Designing a minibinder against 2-C-methyl-D-erythritol 2,4-cyclodiphosphate synthase

The target is 2-C-methyl-D-erythritol 2,4-cyclodiphosphate synthase: MRVGIGYDVHKLVENRKLILGGVEIQYSKGLLGHSDADVLVHAIIDSILGAAGLGDIGKLFPDSDNKYKGISSLKLLKEVNALIKDKGYKIGNIDSTIIAQKPKISPYIEDIKKSLCNVLDIDLGSINIKATTEEGLGFTGRGEGISSQSICLLI

The starting minibinder: QSEEERELRRLAREKVEEAKRKGQKNPVSEEDLYIVFKFLKRILGDEESNDEILDRAYNYLYENQ

Modelled complex:
């Protein structure tokens, strides 16, 4: 059994869609990044890669590599899942936290879980998605960005 | 295995053997190189040649050892 952790953070900016776990969240701002800037999916990817001993996604696609900035985060997650299966691993479970002062994430959590389970081909009971504020403290508490943490067990 | 998968494995093996002949310390695992090469081919195959993708896969694995 192997455990990995992932962390990602993106700045909130005007005039972008907010995508988390492949689900559009209704808000006036979205996350700034290379593709859809799905901070939850990126944290999950890095937890899976970390558990597999394969580092993190940032090394596969350095920021200077403009050719690949538009890659869908869910497509990347699907391919990472295929990669760890090729190494002989299976996802045991995933536990993730979204850290956002606003908007409220709780109305979207079931849709997020369904989206991720469809991509990963795992049971709803194998993934847990939580949301919390930062109590108004720091950059997430000031609404400047959203971060996510994820833990993955590979068996 | 498909014929394409056999070709990707052959290219990965040659890349590792080349690195060994050049004296590189701690060359990457042939099996890991094949797996990451195949993964990257699915994402980048329309944008990069096999040689470019194989170099990317090798450097990624080497730097994560």
């Amino acid at each position: 059994m192997r455990v990995g952790i992932g962390y990602d953070v993106h700045k909130l900016v005007e005039n972008r869609k907010l995508i988390l776990g492949g689900v559009e969240i209704q808000y006036s701002k979205g996350l700034l990044g290379h593709s859809d800037a799905d901070v939850l999916v990126h944290a999950i990817i890095d937890s899976i890669l970390g558990a597999a001993g394969l580092g993190d996604i940032g090394k596969l696609f350095p920021d200077s590599d403009n050719k690949y900035k538009g890659i869908s985060s869910l497509k990347l997650l699907k391919e990472v899942n295929a990669l760890i299966k090729d190494k002989g691993y299976k996802i045991g479970n995933i536990d993730s936290t979204i850290i956002a002062q606003k908007p409220k994430i709780s109305p979207y959590i079931e849709d997020i879980k369904k989206s991720l389970c469809n991509v990963l081909d795992i049971d709803l009971g194998s993934i847990n998605i939580k949301a919390t504020t930062e109590e108004g403290l720091g950059f997430t508490g000031r609404g400047e960005g959203i971060s996510s943490q994820s833990i993955c067990l590979l068996i | 295995q498909s014929e394409e998968e056999r070709e990707l494995r052959r290219l990965a093996r040659e890349k590792v053997e080349e690195a060994k002949r050049k004296g590189q310390k701690n060359p990457v695992s042939e099996e890991d190189l094949y797996i990451v090469f195949k993964f990257l081919k699915r994402i980048l195959g329309d944008e990069e040649s096999n040689d470019e993708i194989l170099d990317r896969a090798y450097n990624y694995l080497y730097e994560n050892q």

All structures and binding effects here come from computed predictions of the complex, not from measurements.

What happens with S2N, in a binder loop, and K38L, in helix 2?

Result: Predicted binding is reduced, so the starting design stays. Position 2 has no steady contact either way. Leucine cannot keep Lys38's salt bridge to target Asp86, a likely cause, and binder Leu44 also loses its packing against target Phe61.

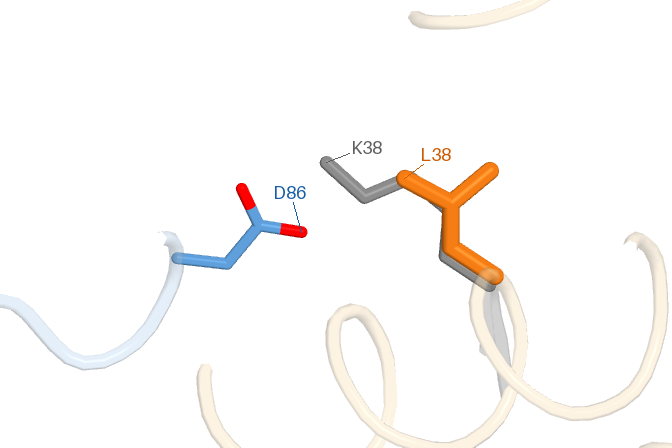
K38L beside target Asp86, with the old side chain gray, the new one orange and the target blue. In every panel, a dashed line is a polar contact in that particular model; the text follows the consensus of the predictions, so the two can differ.

How do R56F and N64V, both in helix 3, fare?

Result: Predicted binding is about unchanged, and neither is kept. Binder Arg56 hydrogen-bonds to the target's Leu60 backbone and pairs with its Asp65, whereas phenylalanine simply rests against Leu60. That nonpolar contact may partly compensate. Position 64 only grazes the target in either form.

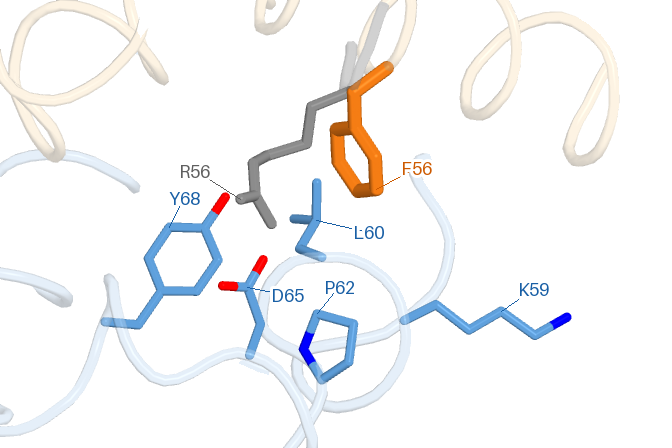
R56F near target Leu60, Asp65 and Tyr68.

What about F39W in helix 2 with Y60L in helix 3?

Result: By the model, this variant is far less likely to bind, and it is dropped. Binder Phe39 lies against target Leu60, Glu79, Val80 and Leu83, and binder Tyr60 against target Leu54, Lys59 and Leu60. The variant cannot be placed reliably, so tryptophan may be too bulky, leucine too small, or both.

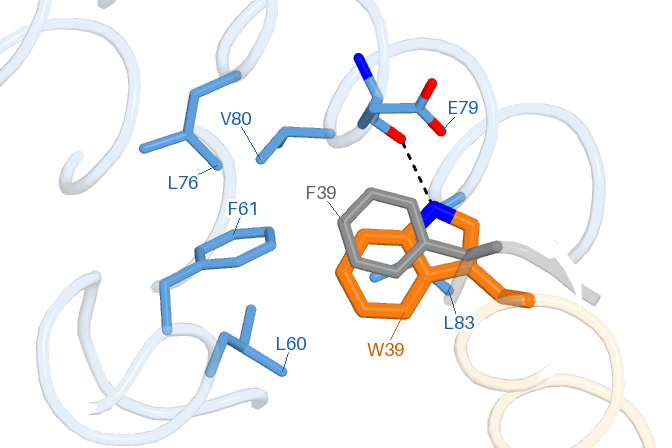
F39W among target Leu60, Glu79, Val80 and Leu83.

What follows from I43Q and L44F, neighbors in helix 2?

Result: Predicted binding falls sharply, and both are discarded. The original side chains both touch target Phe61, and the variant has no dependable placement. A polar amide and a larger ring plausibly suit this hydrophobic patch poorly, though their effects cannot be separated.

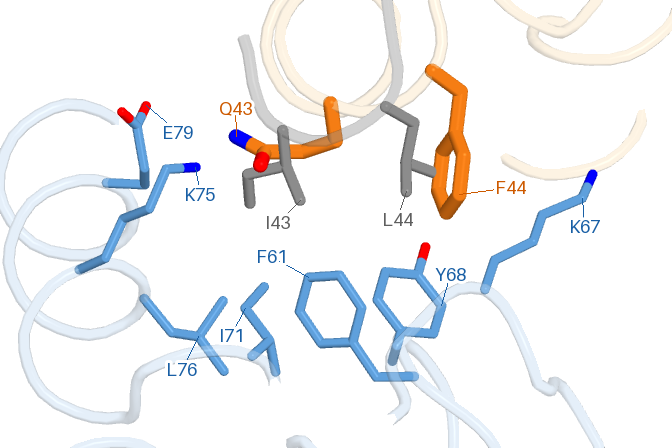
I43Q and L44F near target Phe61, Tyr68 and Glu79.

How does Y60L do when paired with E63Q, also in helix 3?

Result: Predicted binding stays about level, so neither is adopted. Leucine keeps contact with target Lys59 but gives up tyrosine's other packing and its hydrogen bond to the target's Leu54 backbone. Position 63 still just brushes Lys59. This tolerance suggests that F39W was the larger problem in the earlier pairing.

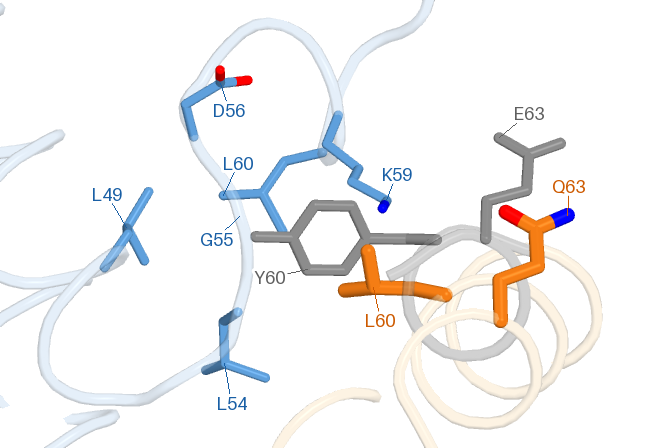
Y60L and E63Q near target Leu54, Lys59 and Leu60.

What do I35G in helix 2 and R56K in helix 3 do?

Result: The pair is expected to hurt and is set aside. Glycine removes Ile35's packing against target Asp86 and Lys87, and may also loosen the helix. Binder Lys56 keeps the bond to the target's Leu60 backbone, trading the salt bridge with target Asp65 for a hydrogen bond to target Tyr68.

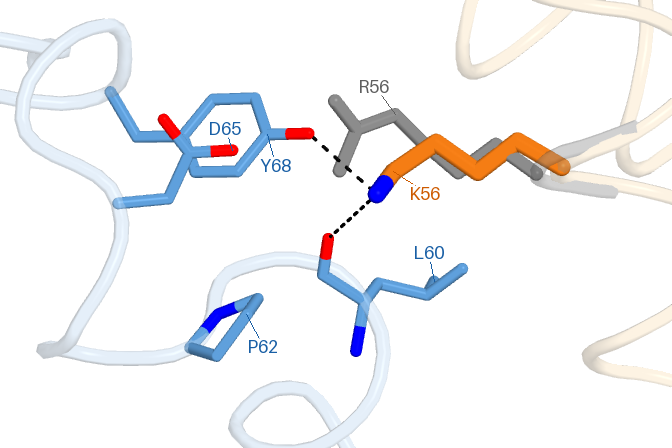
R56K near target Leu60, Asp65 and Tyr68.

And V36L in helix 2 with L54F in helix 3?

Result: They make little predicted difference and are not kept. Binder Val36 only skims target Leu83, while leucine reaches target Leu60, but binder Leu44 loses target Phe61, perhaps offsetting that. Binder position 54 makes no lasting contact.

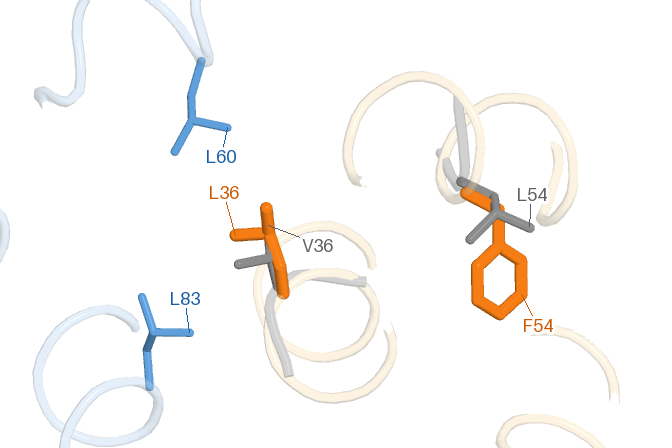
V36L and L54F, with target Leu60 and Leu83.

What comes of L40N in helix 2 with N64D in helix 3?

Result: The variant is predicted to bind more weakly and is dropped. Asparagine replaces Leu40's packing against target Leu60 and Phe61 with a hydrogen bond to the Leu60 backbone, probably a poor trade on a nonpolar surface. The binder shifts, and its Asp32 and Ile35 lose their hold on target Lys87. Position 64 remains marginal.

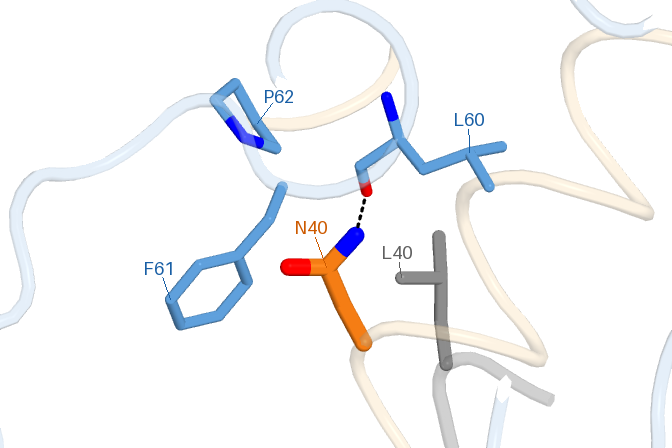
L40N beside target Leu60, Phe61 and Pro62.

What is the effect of F39N and R42H in helix 2?

Result: This is a far poorer predicted binder, and the starting design stays. The substitutions remove Phe39's aromatic ring and the arginine that pairs with target Glu79. No trustworthy arrangement emerges, but small, polar asparagine seems ill suited to target Val80 and Leu83.

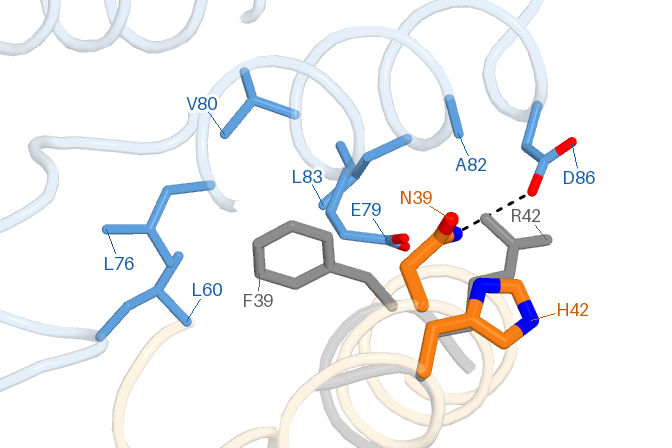
F39N and R42H near target Glu79, Val80 and Leu83.

How about V36M and R42K, in the same helix?

Result: Predicted binding is improved, and this becomes the best design so far. Binder Met36 reaches target Leu60, while Lys42 still lies against target Glu79 without arginine's salt bridge. Flexible methionine may fit this nonpolar surface well, but leucine also reached Leu60 with no gain, so the contacts do not fully explain the result.

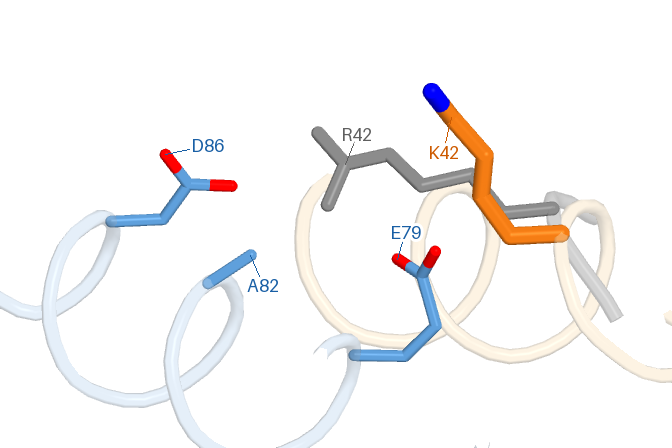
R42K near target Glu79, Ala82 and Asp86.

What happens on adding E48M, in the loop before helix 3, and R56K?

Result: The variant is predicted to bind more tightly, and both substitutions are carried forward. Binder Glu48 pairs with target Lys67 but sits near the like charge of target Asp65. Methionine keeps the Lys67 packing and presumably relieves that repulsion. Binder Lys56 retains the bond to target Leu60 and both hydrogen-bonds to and rests against target Tyr68. Either substitution could contribute, and the earlier setback with R56K now points toward I35G.

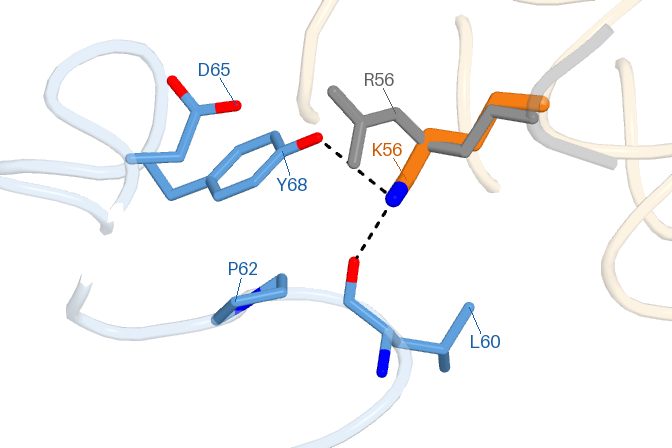
R56K with target Leu60, Pro62, Asp65 and Tyr68.

Where do K42R and E47K, both in helix 2, lead?

Result: Predicted binding roughly matches the best design so far, which stays. Arginine regains the salt bridge to target Glu79, but the backbone hydrogen bond to target Lys75 goes. Position 47 hardly meets the target. Since either basic residue seems to serve at 42, V36M may account for the gain seen alongside R42K.

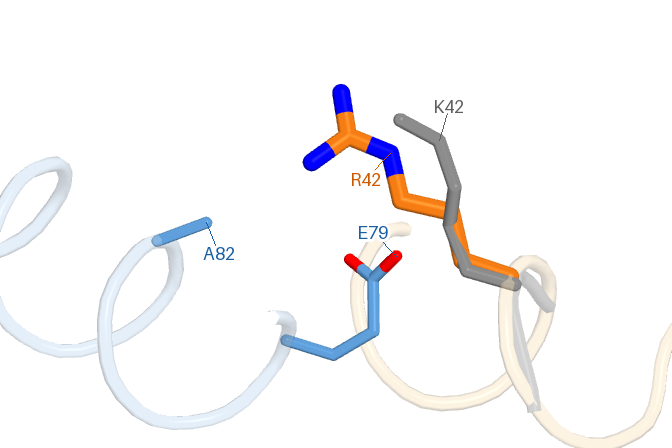
K42R beside target Glu79 and Ala82.

What about I43L in helix 2 with K56G in helix 3?

Result: They are expected to hurt greatly and are rejected. Leucine touches the same target residues as Ile43, whereas glycine loses Lys56's links to target Leu60 and Tyr68, making K56G the likelier cause. Binder Phe39, Lys42 and Leu44 also lose contacts.

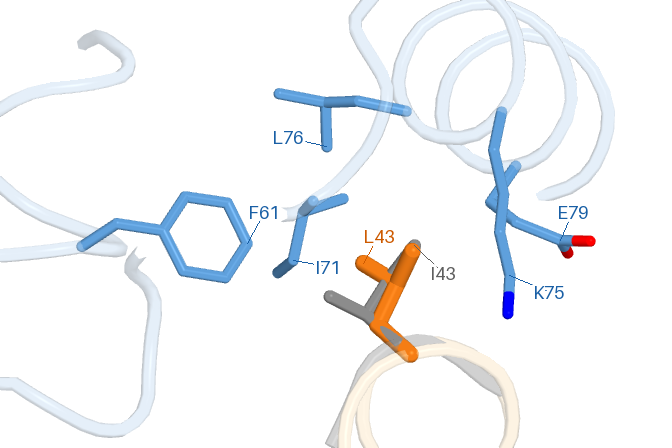
I43L among target Phe61, Ile71, Lys75, Leu76 and Glu79.

What do I35L and E47K in helix 2 do?

Result: Predicted binding is essentially unchanged, and neither is adopted. Leucine covers target Asp86 and Lys87 as isoleucine does, and binder Lys47 stays peripheral.

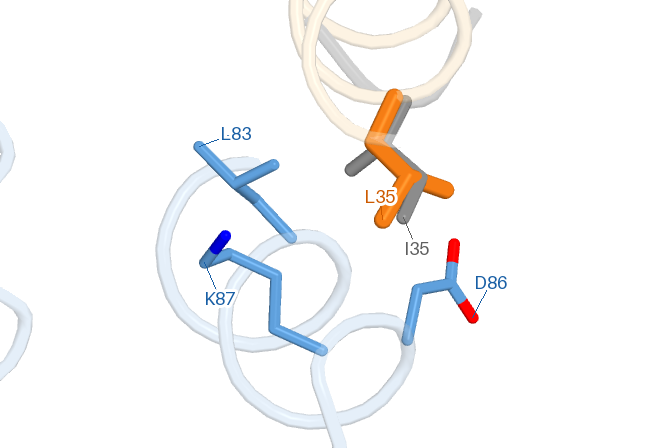
I35L near target Leu83, Asp86 and Lys87.

How do K56A and N64D in helix 3 turn out?

Result: Predicted binding is greatly reduced, and neither is kept. Binder Asp64 gains a salt bridge to target Lys59, but Ala56 no longer holds target Leu60 or Tyr68. Alanine favors helices, so lost reach seems to explain both this and the K56G variant better than helix weakening alone.

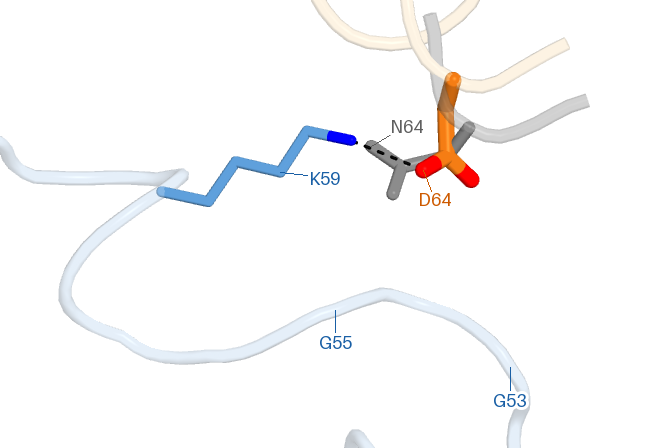
N64D near target Gly53, Gly55 and Lys59.

What does E47K do together with N50D in helix 3?

Result: The variant is about as likely to bind, by the model, and is not kept. Binder Lys47 only brushes target Lys67, Lys69 and Ile71, and position 50 has no steady contact, which may explain the indifference to charge.

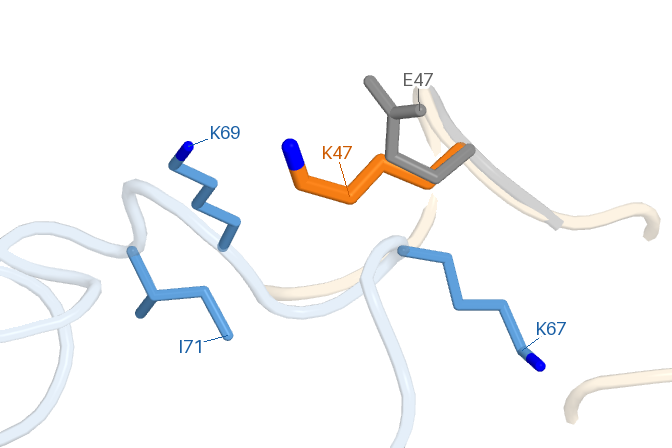
E47K near target Lys67, Lys69 and Ile71.

The best design overall carries V36M, R42K, E48M and R56K, and is a far better predicted binder than the start, with a confidently modelled interface: QSEEERELRRLAREKVEEAKRKGQKNPVSEEDLYIMFKFLKKILGDEMSNDEILDKAYNYLYENQ

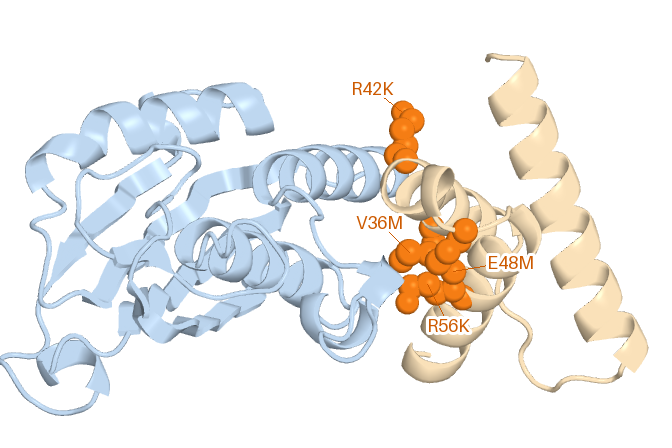
The final complex, with the target pale blue, the binder pale orange and the substituted side chains as orange spheres.

What does this target want from a binder? The predictions favor a hydrophobic face on helix 2, with Phe39, Leu40, Ile43 and Leu44 gathered around target Phe61, Met36 against target Leu83, and isoleucine or leucine at 35. Beside it, binder Asp32 and Lys38 pair with target Lys87 and Asp86, and lysine or arginine at 42 meets target Glu79. They also favor uncharged Met48 against target Lys67 and a side chain at 56 long enough to reach target Leu60, with lysine engaging target Tyr68 too. Binder Tyr60 touches the target but appears more forgiving.

Because substitutions came in pairs, the cautions are inferences: avoid polar residues on the hydrophobic face, larger rings at 39 or 44, loss of the charge at 38, glycine at 35, and glycine or alanine at 56.